Edits to a minibinder against a PPOX class oxidoreductase

The target was the TIGR03668 family PPOX class F420-dependent oxidoreductase from a Chloroflexota bacterium.

Target sequence: MGLQPSCLSFSRPGSGARSQALCEGGAPTAAGISEKLSARSLELLTLERVARLATADQYARPHVVPIVFVYEPPFVFTPIDAKPKSVEDWRELRRIKNIETNGRASVLADVYQENWSKCAWVRIDGVAEILTKGDDHRHALNLLAGKYKQYEGMPLRNAPVIRVRIEHVSQWHG

Starting binder sequence: NEEETEEDREIIDVLRRILKRAPGFNKQDIKFIKELFERAPNHPKVQKLKEEFKKRDPELAEALN

Predicted complex (target, then binder):
């Protein structure tokens, strides 16, 4: 039942009217999320091609996999493409079973360079759900196809999309 | 106005890295670039970079006014 609003970590009433305008119904707005992100973090979320998706089952057993993704606040989207046939039904993927049991998810994008002053990461924490149809699903597919031209040769068509609603961001850079 | 803030410097560094990338900005890239310019709209180095970005892509030129 992890329904704690992420805005509580940013809702210090004395920090100004801008802080209050950054939350709506206990969830941060697109503008509020973007304002909290440094230019470096926005760069990572926009330009990096791979992130890591973390989920957990009902017993808090963690699962982490690499993903392609697109950032459009207040969301991050990642597809379940049809390429691998290691499982017969995408519903049997660990990340899907985890999300259906417990929607808590994190997405980490980072860059490593040997000059450590150029390292950076951004982590998004939020609540995931699976989109399979409708306008929101179509929109997510369009965003993903706009970021990854590889999908022109391997269309996403009806692929499920994991949509993470952003509740909290954490970031660091050298 | 006479000295760069740390945030201004970061924005300038990011914009310069983007200019070094191959051309071909998608719609998410354009939205991101526009936001960077909005964060430091009056900085002279940012305004100079804005003109360089406008030359790269007609859709970006339209988005940046």
């Amino acid at each position: 039942m992890g329904l704690q609003p992420s805005c509580l970590s940013f809702s210090r009433p004395g920090s100004g009217a801008r802080s209050q305008a950054l939350c709506e119904g206990g969830a941060p707005t697109a503008a509020g999320i973007s304002e909290k992100l440094s230019a470096r973090s926005l760069e990572l979320l926009t330009l990096e091609r791979v992130a890591r998706l973390a989920t957990a089952d009902q017993y808090a057993r963690p699962h982490v996999v690499p993903i392609v993704f697109v950032y459009e606040p207040p969301f991050v989207f990642t597809p379940i493409d049809a390429k691998p046939k290691s499982v017969e039904d995408w519903r049997e993927l660990r990340r899907i079973k985890n999300i259906e049991t417990n929607g808590r998810a994190s997405v980490l994008a980072d860059v490593y360079q040997e000059n450590w002053s150029k390292c950076a990461w951004v982590r998004i924490d939020g609540v995931a759900e699976i989109l399979t149809k409708g306008d929101d699903h179509r929109h997510a597919l369009n965003l993903l196809a706009g970021k990854y031209k590889q999908y022109e040769g391997m269309p996403l068509r009806n692929a499920p999309v994991i949509r993470v609603r952003i509740e909290h961001v954490s970031q660091w850079h050298g | 106005n006479e000295e760069e803030t740390e945030e201004d410097r970061e924005i300038i560094d990011v914009l310069r890295r983007i200019l070094k990338r191959a051309p071909g900005f998608n719609k998410q890239d354009i939205k991101f670039i526009k936001e960077l310019f909005e964060r430091a709209p009056n900085h002279p180095k940012v305004q100079k970079l804005k003109e360089e970005f406008k030359k790269r892509d007609p859709e970006l030129a339209e988005a940046l006014n």

All structures and outcomes described here are computed predictions, and none was checked by experiment.

Round 1 made the binder edits E10→T/R17→H/Q28→N/R39→F. In helix 1, E10 had contacted target A39, R40 and H173, and R17 had formed a salt bridge with target E43. In helix 2, Q28 had rested against target V70 and L143, and R39 had hydrogen-bonded to the target backbone at S34 and L37. The variant ranked far lower than the starting design and could not be placed reliably on the target. Removing several polar contacts at once was probably responsible, although no single edit could be blamed.

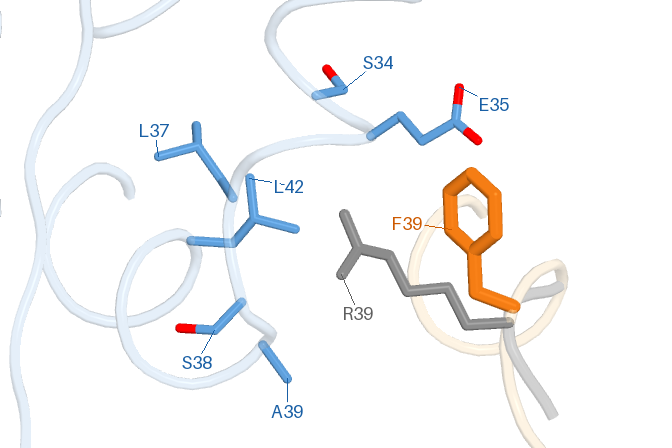
R39→F overlaid on the earlier pose, with the old side chain gray, the new one orange and target residues, including S34 and L37, blue. In every panel, a dashed line is a polar contact in that particular model; some don't hold up in repeat predictions, and the text doesn't count them.

Round 2 tried D13→G at a helix 1 position without steady target contact. It ranked lower. The glycine made no lasting contact either, so the cost may have come from its flexibility, which tends to destabilize helices.

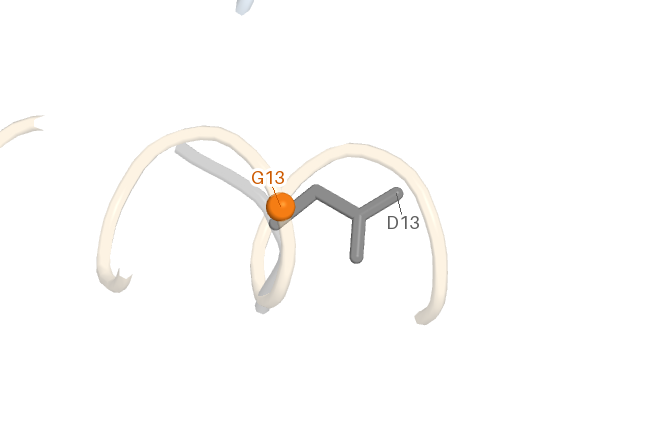
D13→G, with no target residue near enough to be drawn.

Round 3 combined D13→G/N26→D/Q28→T/E35→I. Loop residue N26 and Q28 had hydrogen-bonded to the target backbone at G146 and L143, respectively, while binder E35 had grazed target S34 and L42. The ranking fell sharply. Both hydrogen bonds vanished, T28 only brushed target T46, and I35 scarcely reached target L42. The lost contacts and the helix glycine plausibly outweighed new packing of binder I18 against target L47.

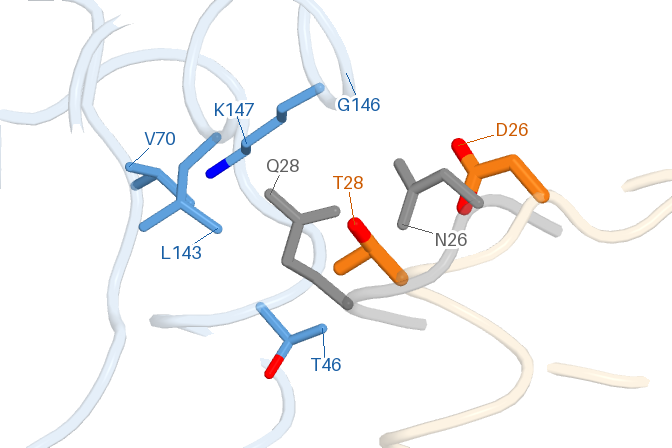
Q28→T/N26→D with target T46, V70, L143, G146 and K147.

In round 4, the edits were V14→N/E35→Y/L36→F/R39→S. Binder V14 had lain against target A39 and E43, and L36 against target A39, while binder E35 and R39 sat by target S34. This variant ranked much lower, and no dependable binding geometry emerged. A polar group at a packing site, added bulk or the loss of the arginine's hydrogen bonds could each have contributed.

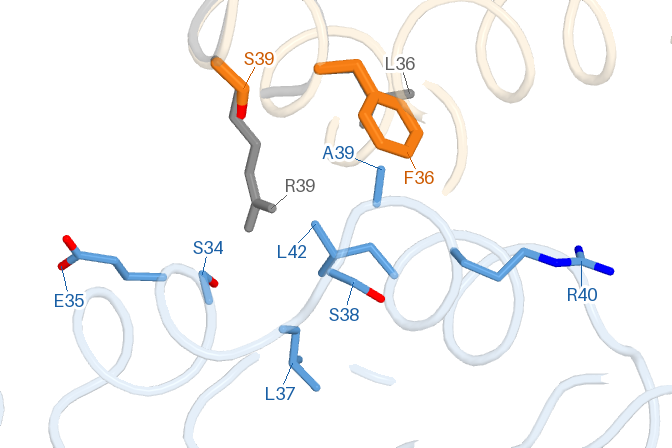
R39→S/L36→F overlaid on the earlier pose, near target S34, L37, A39 and L42.

Round 5 introduced Q28→D alone, replacing the glutamine that met target V70 and L143. The result ranked far below the working design. Aspartate held no steady contact, and binder N26 lost its hydrogen bond to target G146, although binder E10 gained packing against target H173. A short, charged side chain seemed poorly suited to reaching this partly nonpolar patch.

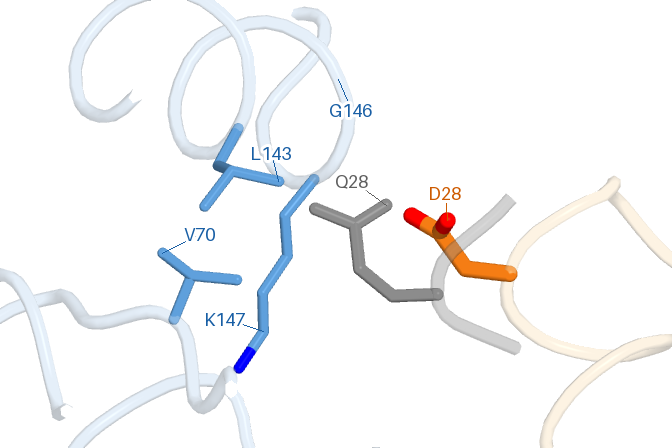
Q28→D with target V70, L143, G146 and K147.

Round 6 applied A22→G/D29→V/E35→T/H43→N. Binder loop residues A22 and H43 had no steady target contacts; in helix 2, D29 had skimmed target T46 and L47, and E35 target S34 and L42. The variant ranked higher and became the working design. V29 now packed against target L47, while the other edited positions gained no contacts. Binder F32 lost its contact with that leucine, and E10 its hydrogen bond to the backbone of target R40. Replacing a carboxylate with a hydrophobic group beside a leucine was a plausible benefit, but the edits were not separated.

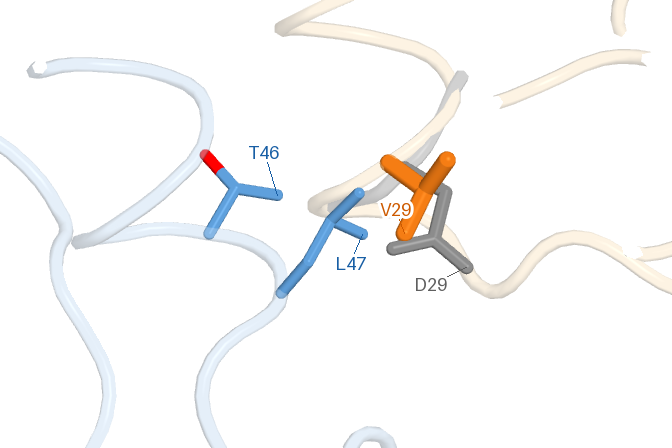
D29→V with target T46 and L47.

In round 7, F32→Y added a hydroxyl to the helix 2 ring that rested on target L42, E43 and T46. It ranked far lower. Tyrosine kept target L42 and T46 but exchanged E43 for Y71, and binder I18 met target L47. The longer, more polar side chain may have fitted badly enough to shift the helices.

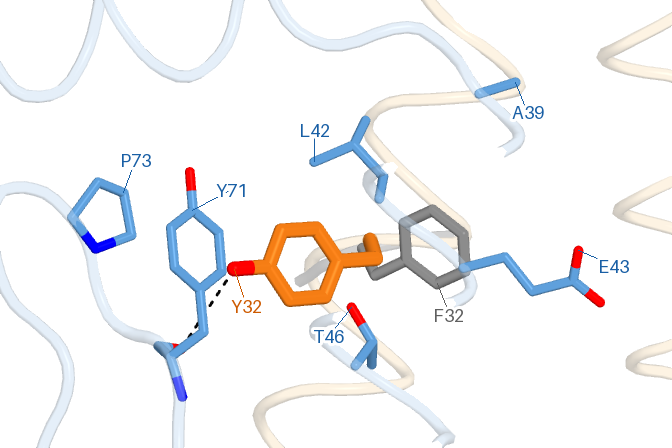
F32→Y near target L42, E43, T46 and Y71.

Round 8 brought together E10→Y/I11→Y/R21→I/Q28→V. Binder E10 had contacted target A39 and H173, I11 had grazed target A39, and R21 and Q28 had leaned on target L47 and V70, respectively. The ranking was essentially unchanged, and the edits were not kept. The binder adopted a different pose, with Y10 hydrogen-bonded to target E43, I21 against target L47 and bonded through its backbone to target R49, and V28 against target Y71 and P73. Y11 made no steady contact. The new arrangement apparently compensated for the contacts given up.

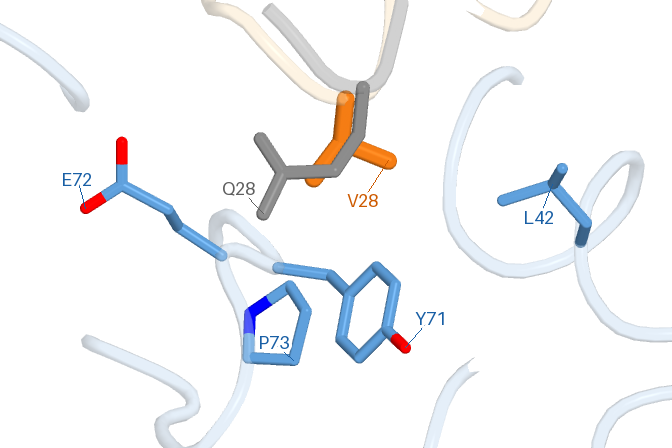
Q28→V with target L42, Y71, E72 and P73, the old binder overlaid on the new pose.

Round 9 reversed a charge with E10→R, where glutamate had packed against target A39 and hydrogen-bonded to target H173. The variant ranked lower. Arginine lay against the histidine without bonding to it, possibly because its side chain cannot accept a hydrogen bond.

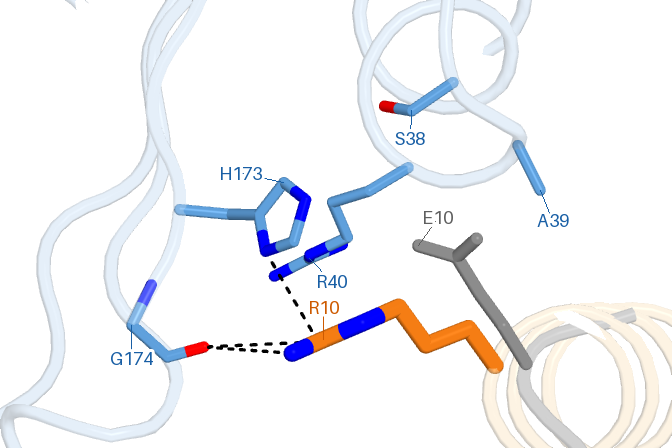
E10→R near target A39, R40 and H173.

Round 10 replaced the same partner of target A39 and H173 through E10→P. This too ranked lower. Proline made only glancing contact with target A39; it has no polar side-chain group to offer the histidine and may also have strained helix 1.

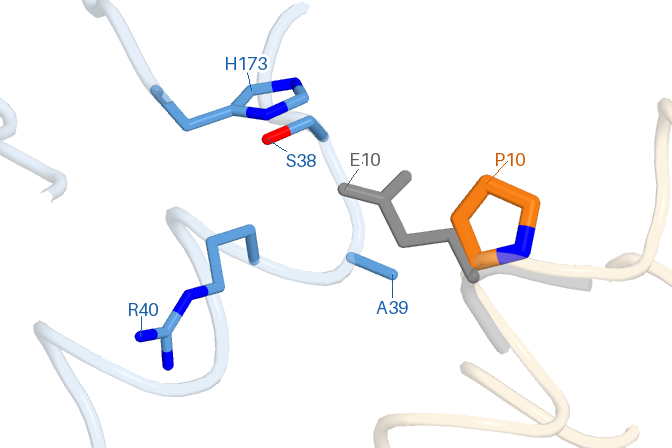
E10→P with target S38, A39, R40 and H173.

In round 11, Q28→T shortened the side chain lying against target V70. The design dropped in rank. Threonine only brushed target T46 and Y71, suggesting that it lacked the reach of glutamine in this pose.

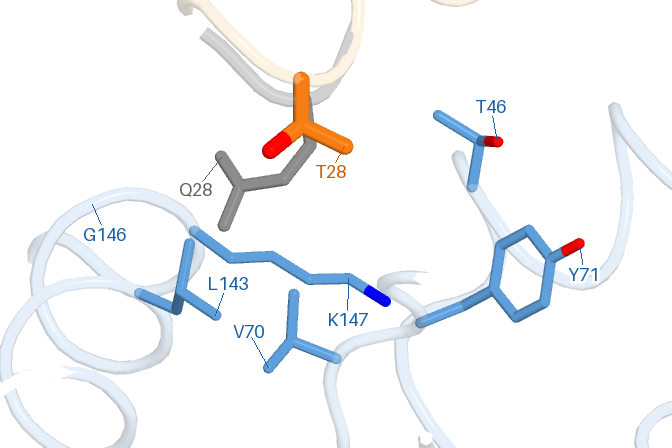
Q28→T near target T46, V70, Y71 and L143.

Round 12 tested E38→D at a helix 2 position with no persistent target contact. The ranking held level, and the working design was retained. Aspartate likewise stayed clear of the target, as might be expected for a charge-preserving change outside the interface.

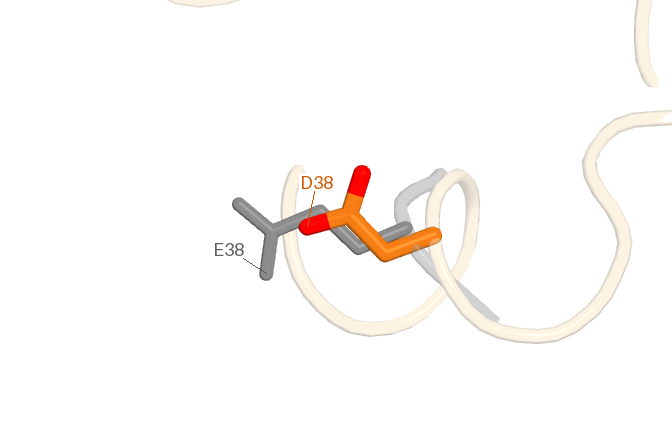
E38→D, with no target residue close enough to appear.

Round 13 made the edit F32→L, replacing the ring that contacted target L42, E43 and T46. Leucine ranked higher and was carried into the working design. It packed against target L42 and T46 but no longer against E43. Taken with the tyrosine result, this suggested that the site accommodates a compact aliphatic group better than an aromatic ring; leucine's preference for helices may also have helped.

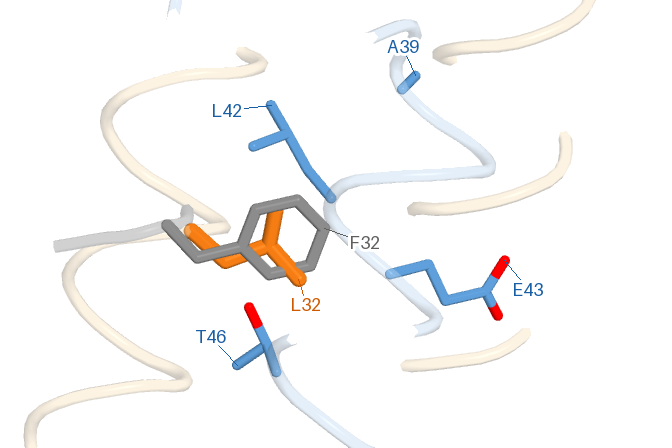
F32→L with target A39, L42, E43 and T46.

Round 14 comprised R9→K/I11→V/V29→T/N65→D. Binder R9 and N65 had no steady target partners, I11 lightly touched target A39, and V29 rested on target L47. The variant ranked about the same and was not adopted. The edited positions kept their contact patterns, although binder E10 lost some packing against target R40. Threonine resembles valine in shape, which probably let it preserve the leucine contact.

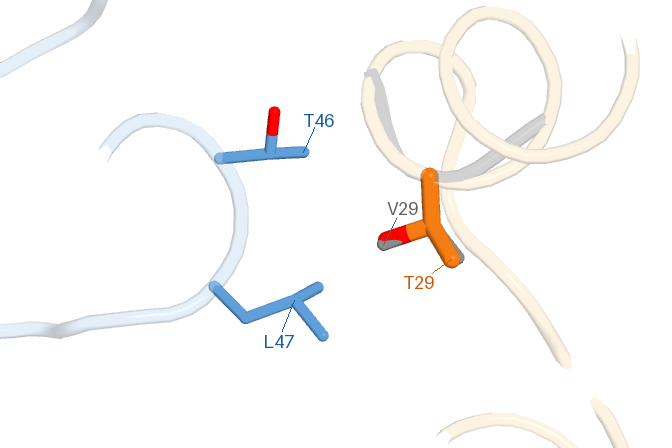
V29→T with target T46 and L47.

Round 15 repeated Q28→T, now alongside binder L32, with the glutamine still resting on target V70. Again it ranked lower. Threonine merely grazed target T46, supporting the inference that this position needs a longer side chain when the binder sits in this orientation.

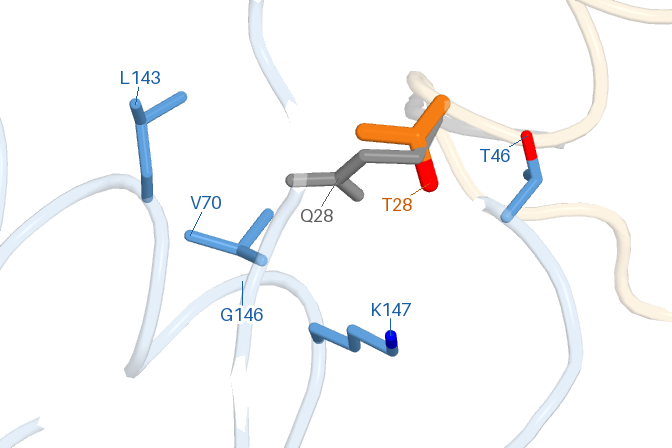
Q28→T with target T46, V70, L143, G146 and K147.

In round 16, V14→T exchanged a methyl for a hydroxyl in the helix 1 residue packed against target A39 and E43. A lower ranking followed. Threonine retained only the E43 contact, while binder R17 gained packing against target R40 and E43, and binder I18 against target L47. These additions apparently did not replace the nonpolar fit against the alanine.

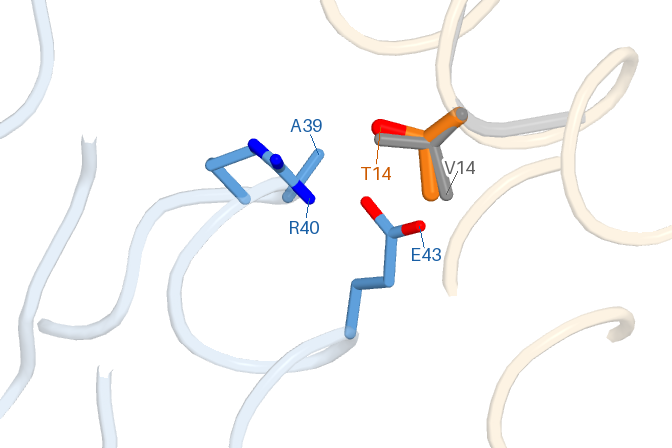
V14→T with target A39, R40 and E43.

Round 17 used E10→Q to neutralize the glutamate that lay against target A39 and R40 and hydrogen-bonded to target H173. It ranked on a par with the working design, which kept glutamate. Glutamine preserved those contacts and added hydrogen bonds to the target backbone at A39 and R40. Length and hydrogen bonding therefore seemed to matter more here than negative charge.

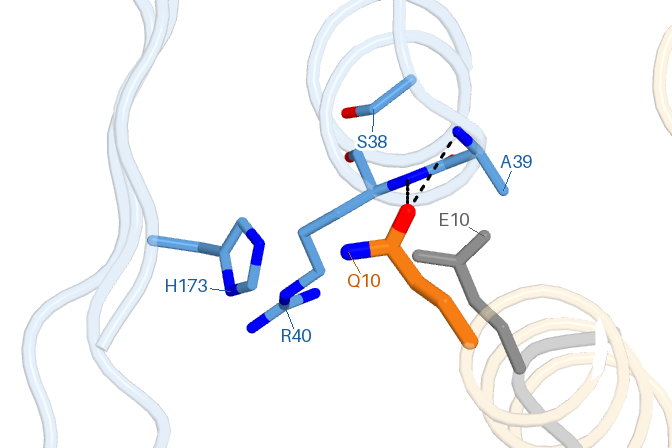
E10→Q with target S38, A39, R40 and H173.

Round 18 examined N26→D in the binder loop, where asparagine by then only skimmed target G146 and K147. There was no appreciable change in rank, and the edit was left out. Aspartate made the same marginal contacts, suggesting that this side chain contributed little in this design.

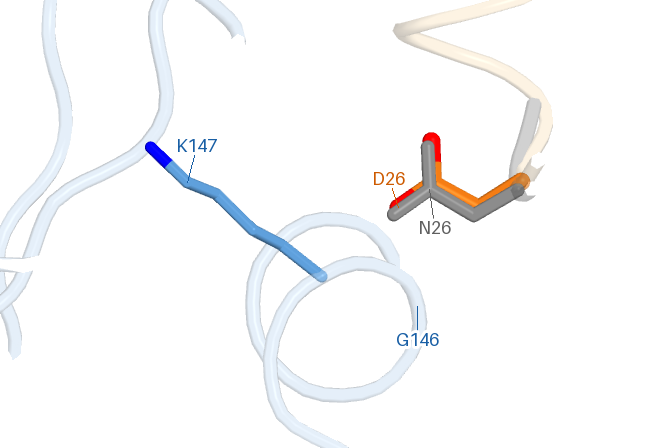
N26→D with target G146 and K147.

The best design overall was the working design from round 13, carrying A22→G/D29→V/F32→L/E35→T/H43→N. It ranked far higher than the starting design, and its interface was predicted with confidence.

Final binder sequence: NEEETEEDREIIDVLRRILKRGPGFNKQVIKLIKTLFERAPNNPKVQKLKEEFKKRDPELAEALN

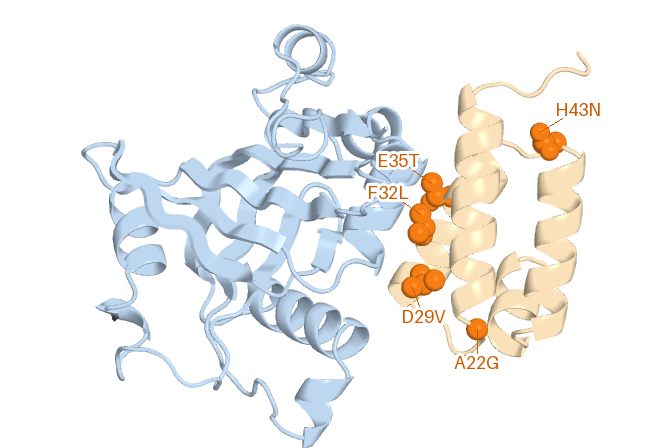
The final complex, with the target pale blue, the binder pale orange and side chains that differ from the start as orange spheres.

The predictions favored a binder that presents modest hydrophobic side chains to the target helix spanning A39 to L47. Binder V14 and L36 covered target A39, L32 met target L42 and T46, and V29 joined R21 against target L47. Single edits supported valine over threonine at position 14, and leucine over phenylalanine, and especially over tyrosine, at position 32. Position 29 accommodated valine or threonine, though both were tried only alongside other edits.

Around this core, the predictions favored long polar side chains: glutamate or glutamine at binder position 10 to hydrogen-bond with target H173, and glutamine at position 28 to reach target V70. Binder R17 kept its salt bridge with target E43, and R39 its hydrogen bonds to the target backbone at S34 and L37, but neither was edited alone. The choices to avoid in this modelled pose were arginine or proline at position 10, aspartate or threonine at position 28, and glycine at helix position 13, even though that residue made no steady contact with the target.